# A minibinder against a STAS/SEC14 domain-containing protein

The target is a STAS/SEC14 domain-containing protein from Reyranella sp. CPCC 100927.

Target sequence: MPIKWSVDHNARLVRVLATGAPTTADYAEMIAAIQAEGTVGYRSIIVSRGLSNVPAGDFAAWAETAAARANTAVSGGQIALVPSSDAGREIGAYFIKRLRGRRPCAVFDNVADALAWLGLPPDTPTDPD

Starting binder: MSEKEKAKKELYKAAFKLAKKLKKGKESEKEAKEFAKFIVKQFKKNGGKISNEAFASVVIFLR

A model of the two together, with the target as the first chain:
């Protein structure tokens, strides 16, 4: 599966691993599942590995869906992004710029730095199984 | 208009609309234009496609 996730209620942590070629439906399914588990205020770590490129139309459809559902969250939990590439880090940085001051979020080039920023032990599992 | 140029326009519009939804204020339009131009630049750098990293990043708005 191109998107795996887990919710750790003990650590109040959402783990996401995106690989290969996730579709808009894959992302939507994950969000709905995570919301259904009651994860308001949870920290999140989102790791990308070996992600493909997609046609621009697929992004446009997803962006329109996201724009229709977007709410500015002021008090959400920390979100750490660990992109798979320099391009991914640039993209993530632009998204985080939109959230600066509204939600604690940051981009990292490795999992260890992300865990430290989240205030989690360095041996915290980040693969969602 | 070519298929590639049409795709760029649609991508720009979608990225601009998303950015406008995420940040309000007087500079919001300028910043949304910069964001949309950056997304189109990624499309050009990647042979007429865009990295799936953009989808992963959008997750932060829906979490």
């Amino acid at each position: 599966m191109p998107i795996k996730w887990s919710v750790d209620h003990n650590a109040r942590l959402v783990r996401v691993l995106a690989t290969g070629a996730p579709t808009t439906a894959d992302y939507a399914e994950m969000i709905a599942a995570i919301q259904a588990e009651g994860t308001v205020g949870y920290r999140s770590i989102i790791v990308s590995r070996g992600l493909s490129n997609v046609p621009a139309g697929d992004f446009a459809a997803w962006a329109e869906t996201a724009a229709a559902r977007a709410n500015t969250a002021v008090s959400g939990g920390q979100i750490a992004l660990v992109p798979s590439s320099d391009a991914g880090r640039e993209i993530g940085a632009y998204f985080i710029k939109r959230l600066r001051g509204r939600r604690p979020c940051a981009v990292f080039d490795n999992v260890a730095d992300a865990l430290a920023w989240l205030g989690l032990p360095p041996d915290t599992p980040t693969d969602p199984d | 208009m070519s298929e590639k140029e049409k795709a760029k326009k649609e991508l720009y519009k979608a990225a601009f609309k998303l950015a406008k939804k995420l940040k309000k204020g007087k500079e919001s339009e300028k910043e949304a234009k910069e964001f949309a131009k950056f997304i189109v630049k990624q499309f050009k750098k990647n042979g007429g496609k865009i990295s799936n990293e953009a989808f992963a990043s959008v997750v932060i708005f829906l979490r």

All structures and effects on binding described here were computed, and none was measured in an experiment.

## The binder's third helix and its neighbours

The first trial combined K17R, K21W, F38I and V58Y in the starting binder, and predicted affinity decreased. Binder R17 kept the salt bridge to target E64, and W21 added target A70. However, I38 lost the target's I91, and Y58 exchanged its W62 for F59. Either loss may have mattered, and the starting design remained the parent.

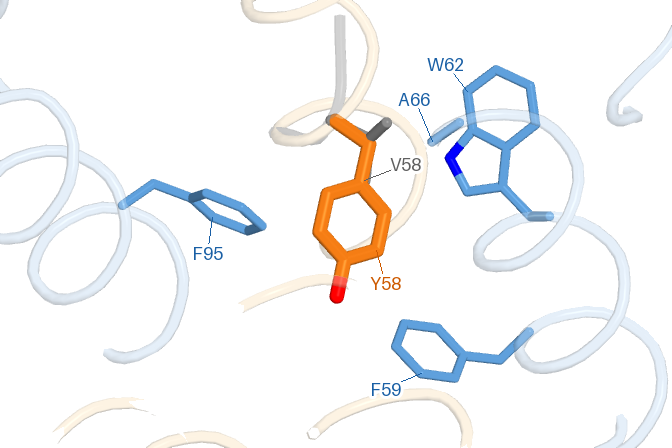
V58Y beside target F59, W62, A66 and F95, with the old side chain gray, the new one orange and the target's residues blue. The close-ups each come from a single predicted structure, whose polar contacts are dashed; the text follows the consensus of the predictions, so the two can differ.

Trial 2 paired E53D with L62I and was predicted to be beneficial. The shorter binder D53 gave up target S48 and L51 but hydrogen-bonded to S84 and S85, which may suit a compact carboxylate. Binder I62 kept the leucine's packing against target I31, W62, A66 and R69, losing a backbone hydrogen bond to Q35. Neither change could be credited alone, and both were carried forward.

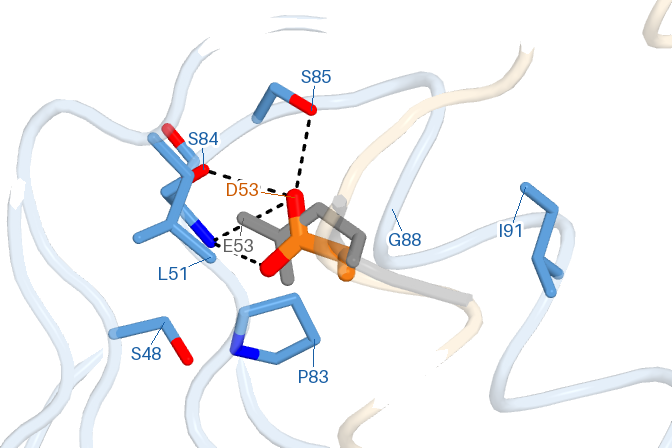
E53D among target S48, L51, P83, S84, S85 and G88.

With L11Y and F35K in trial 3, predicted affinity decreased sharply, and the complex could not be modelled reliably. In the parent, binder L11 lay against target A56 and F59, while binder F35 covered target Y94, F95 and L99. A charged lysine is probably a poor partner for that hydrophobic patch, though the bulkier tyrosine may also have interfered.

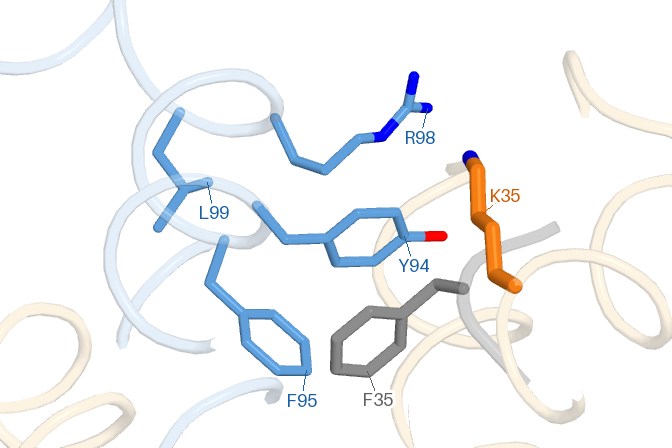
F35K near target Y94, F95, R98 and L99.

Trial 4 made the single change V59A, and predicted affinity increased. The valine had packed against target Y27, M30 and I31, whereas the alanine only grazed Y27, I31 and W62. Meanwhile, binder F61 gained target R103. A smaller side chain may have let the helix settle better, showing that more contact at one position is not always an advantage. This variant became the parent.

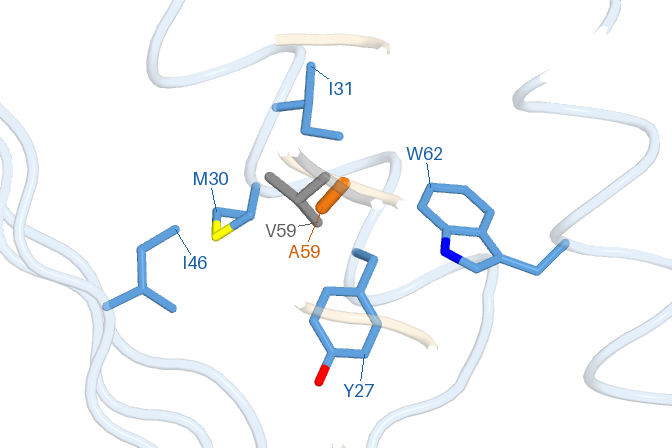
V59A facing target Y27, M30, I31 and W62.

The combination of L11A, L22N, F43H and A56G in trial 5 was predicted to be strongly deleterious. No dependable binding arrangement emerged. Each change shrank or made polar a hydrophobic binder residue: L11 and F43 had touched target A56, L22 target L99, and the binder's own A56 target Y27. Glycine could also have destabilized helix 3.

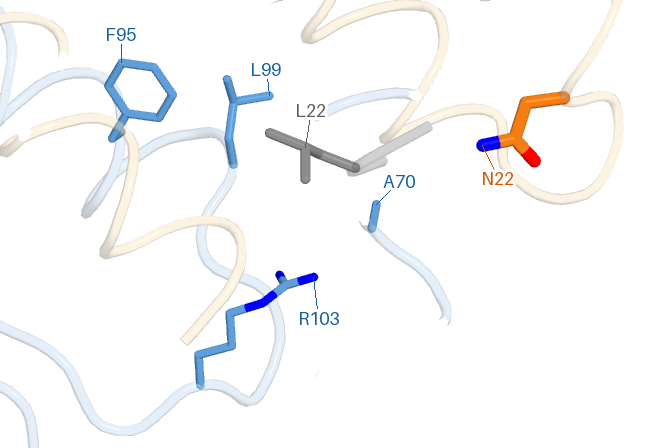
L22N, with the variant laid onto the parent's pose, near target A70, F95, L99 and R103.

Trial 6 introduced A54M and V58S, which decreased predicted affinity. Binder M54 added target F95 to its contacts with F59 and I91. Binder S58 hydrogen-bonded to target W62 but no longer packed against it or F59. A hydroxyl may be poor compensation for valine's nonpolar surface among aromatic rings, although the methionine's effect was not separated.

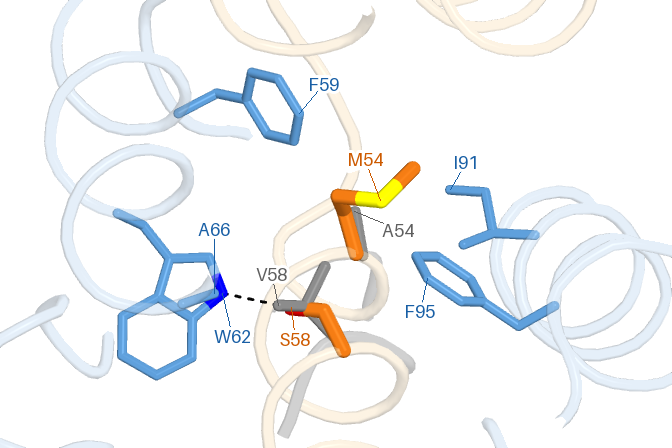
V58S and A54M with target F59, W62, I91 and F95.

## The surface from target E90 to R103

In trial 7, E10D, K23R, F43Y and F61L together were predicted to be deleterious. Binder positions 10 and 43 kept much the same contacts. Binder L61 retained only target F95, losing L99, R100 and R103, and binder R23 brought its positive charge near target R100. The salt bridge from binder E31 to target R98 also disappeared, so both packing and charge may have contributed.

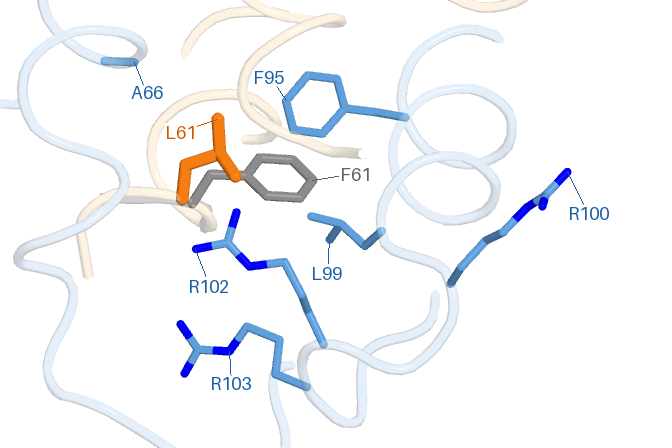
F61L near target F95, L99, R100 and R103.

Q42K, I50Y, F61Y and I62V followed in trial 8, with a large decrease in predicted affinity. Binder K42 formed a salt bridge with target E90, and Y50 kept its backbone pairing with target V54. But binder Y61 left target F95, and V62 lost target I31, W62 and A66. The end of helix 3 appeared less well seated, though no single change could be blamed.

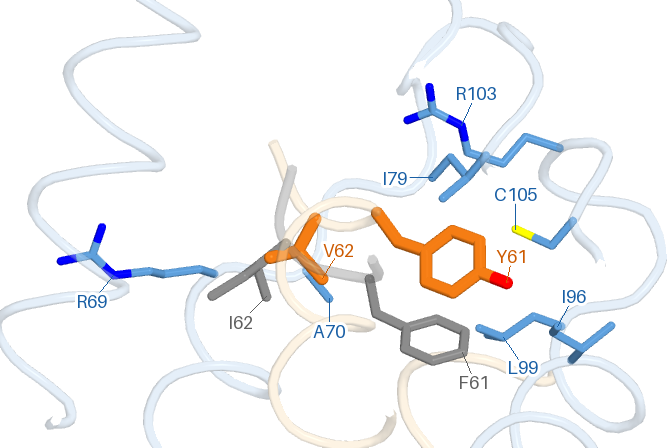
I62V and F61Y with target R69, A70, L99, R103 and C105.

Trial 9 tested K23F alone, and it was predicted to be highly deleterious. The lysine, in a binder loop, had only brushed target R98 and L99. The phenylalanine packed against R98, but binder L22 and F35 both lost target L99. A larger group at this edge may have disturbed more valuable packing nearby.

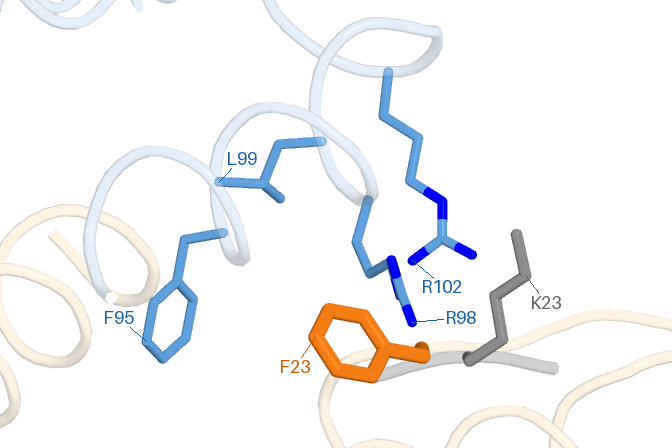
K23F beside target F95, R98, L99 and R102.

Predicted affinity decreased when trial 10 combined L11M and F35V. Binder M11 kept the leucine's partners, target A56 and F59. Binder V35 touched target Y94 and R98 but no longer reached F95 or L99. Together with the F35K variant, this suggested that position 35 needs a large hydrophobic side chain, although position 11 changed both times.

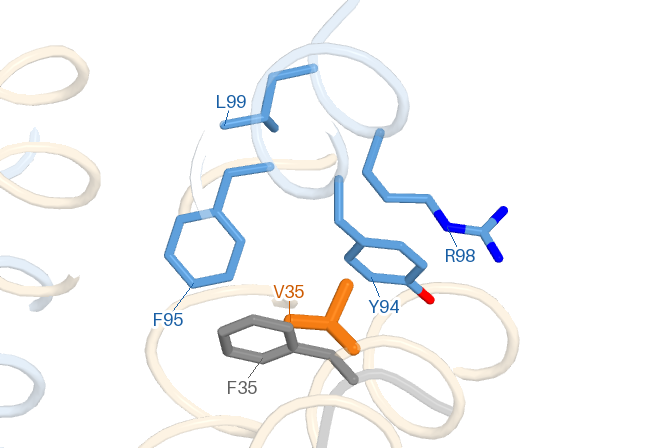
F35V against target Y94, F95, R98 and L99.

Trial 11 made F61M, a change predicted to be beneficial. The methionine kept target F95 and R100, exchanged L99 for C105, and made a backbone hydrogen bond to R103. Its flexible, unbranched chain may fit this site better than a rigid ring or the branched leucine tried earlier. The parent now carried M61 along with D53, A59 and I62.

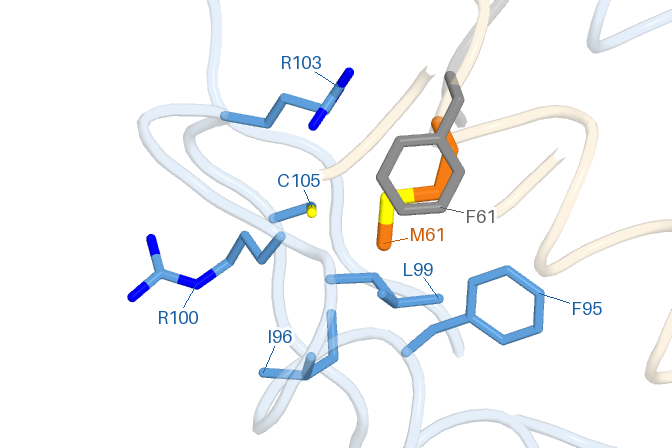
F61M among target F95, L99, R100, R103 and C105.

Q42R, alone in trial 12, decreased predicted affinity steeply. Binder Q42 had hydrogen-bonded to target E90, and the arginine made a salt bridge there while touching target A87. Elsewhere, binder A14, K17 and L22 lost packing against target E64, A67 and F95, respectively. As with the earlier lysine, an exposed charge pair may have offered too little to offset such shifts.

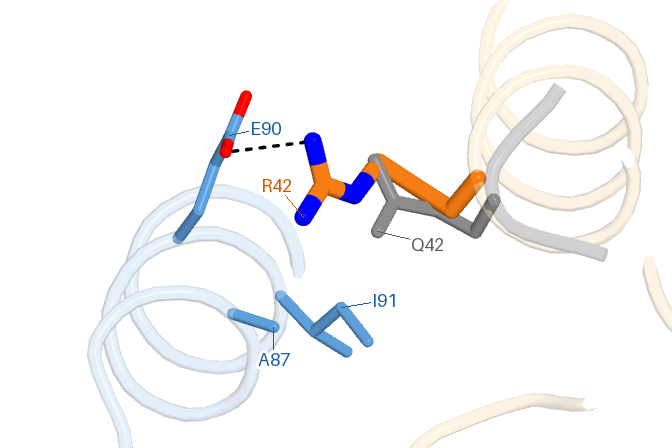
Q42R next to target A87, E90 and I91.

## The region from target Y27 to F59

Trial 13 brought together L22I, F43Q, F55M and A56L, and predicted affinity increased. Binder L56 reached target A18, I46 and L81, where alanine had touched only Y27, plausibly filling spare hydrophobic space. Binder M55 released target T23 and T24 but kept Y27, V54, D58, F59 and W62. Binder I22 held target L99 while losing F95, and Q43 stayed on target A56. All four changes passed into the new parent.

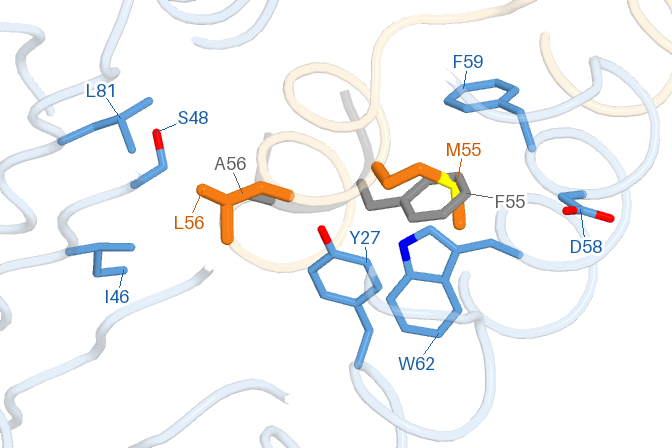
F55M and A56L with target Y27, I46, D58, F59, W62 and L81.

The pairing of K23F and N52Q in trial 14 was predicted to be severely deleterious. Binder Q52 kept the hydrogen bonds to target P22 and Y27 and added bonds to S52. With F23 present, binder residues 22 and 35 again lost target L99, and binder E31 lost its salt bridge to target R98. Since K23F had already been costly alone, the glutamine's own effect remained unclear.

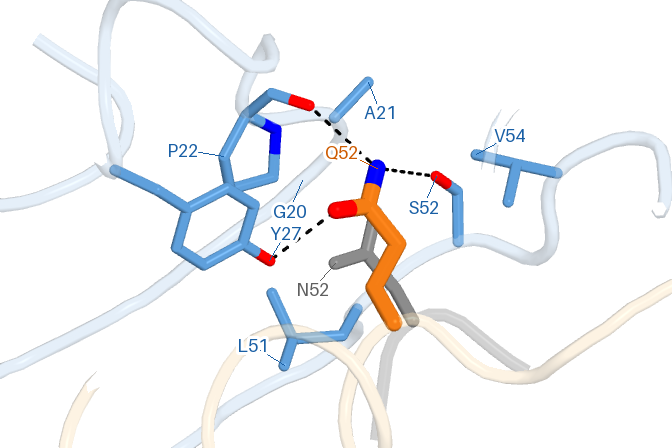
N52Q among target P22, Y27, L51, S52 and V54.

Trial 15 combined M55F with R63L, and predicted affinity decreased greatly. Binder F55 contacted the same target residues as the methionine. Binder L63 packed against target I31 and I34 but lost the arginine's contact with I79 and its hydrogen bond to S44. Binder I39 and A54 also lost target F95. This trial could not apportion the effect between the changes.

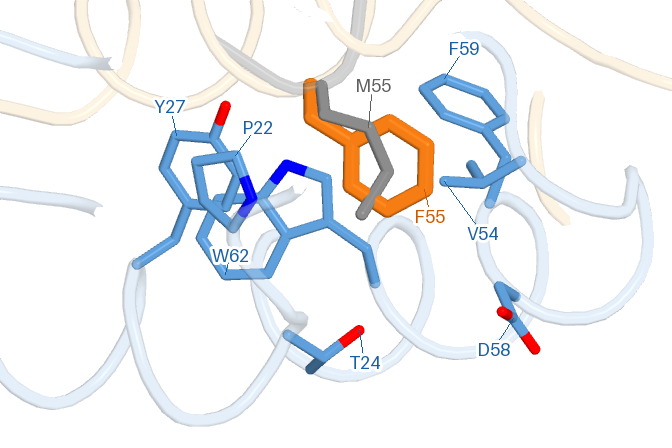
M55F with target Y27, V54, D58, F59 and W62.

K49L, in trial 16, was predicted to be neutral. Lysine and leucine both lay against target N53 and V54, suggesting that this position in the binder's short strand needs some nonpolar surface but no charge. The parent kept K49.

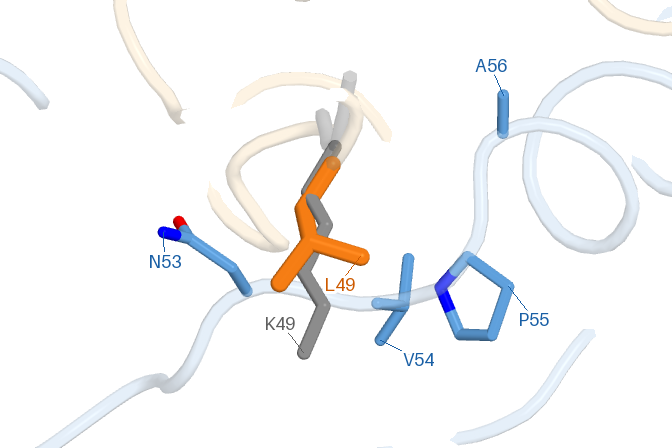
K49L beside target N53, V54, P55 and A56.

Trial 17 tested M55F by itself, and it was predicted to be strongly deleterious. The ring kept all the methionine's partners and added target T24, yet binder I39 and A54 again lost target F95, and binder M61 lost target I96. Methionine was therefore favored in this parent, perhaps because a flexible chain accommodates the neighbouring L56 more easily. The change was not kept.

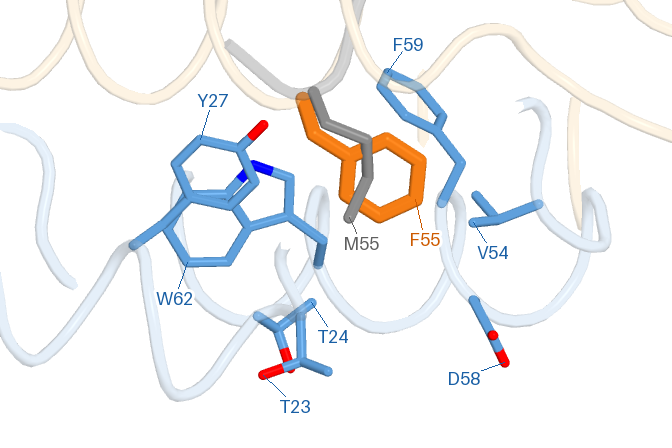
M55F near target T23, T24, Y27, F59 and W62.

## The whole interface

The best design was the variant from trial 13, with predicted affinity far above that of the start and a confidently modelled interface. It carried L22I, F43Q, E53D, F55M, A56L, V59A, F61M and L62I.

Final binder: MSEKEKAKKELYKAAFKLAKKIKKGKESEKEAKEFAKFIVKQQKKNGGKISNDAMLSVAIMIR

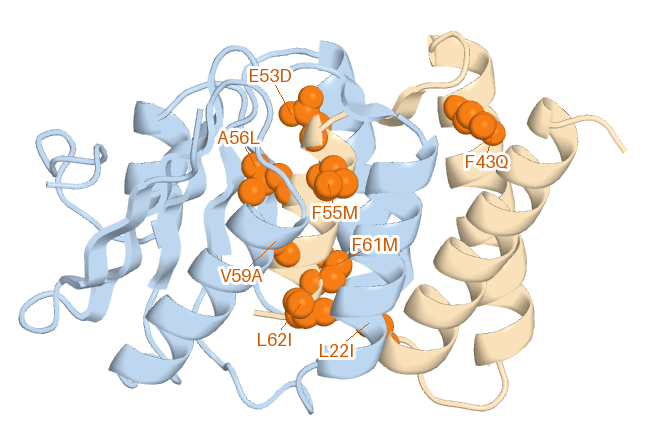
The final complex, with the target pale blue, the binder pale orange and the side chains that differ from the start as orange spheres.

The predictions favor a binder whose third helix fits closely among the target's hydrophobic residues. The clearest preferences are flexible methionines at binder position 55, against target Y27, F59 and W62, and at 61, against F95 and I96, with a small alanine at 59. Less certain, because they were only changed in combination, are binder L56 reaching target I46 and L81, V58 among the aromatic rings, D53 near target G88, I62 on target W62 and A66, and R63 bonding to target S44.

Around that helix, the favored design keeps binder F35 over target F95 and L99, L11 on target F59, and I50 and N52 hydrogen-bonded to target V54 and Y27, respectively. Binder position 49 tolerates lysine or leucine. The predictions argue against phenylalanine at binder 23 or 55, arginine at 42, and probably small or polar replacements at the hydrophobic contacts. A new contact at the edge appears to be a poor trade when it costs packing on target F95 or L99.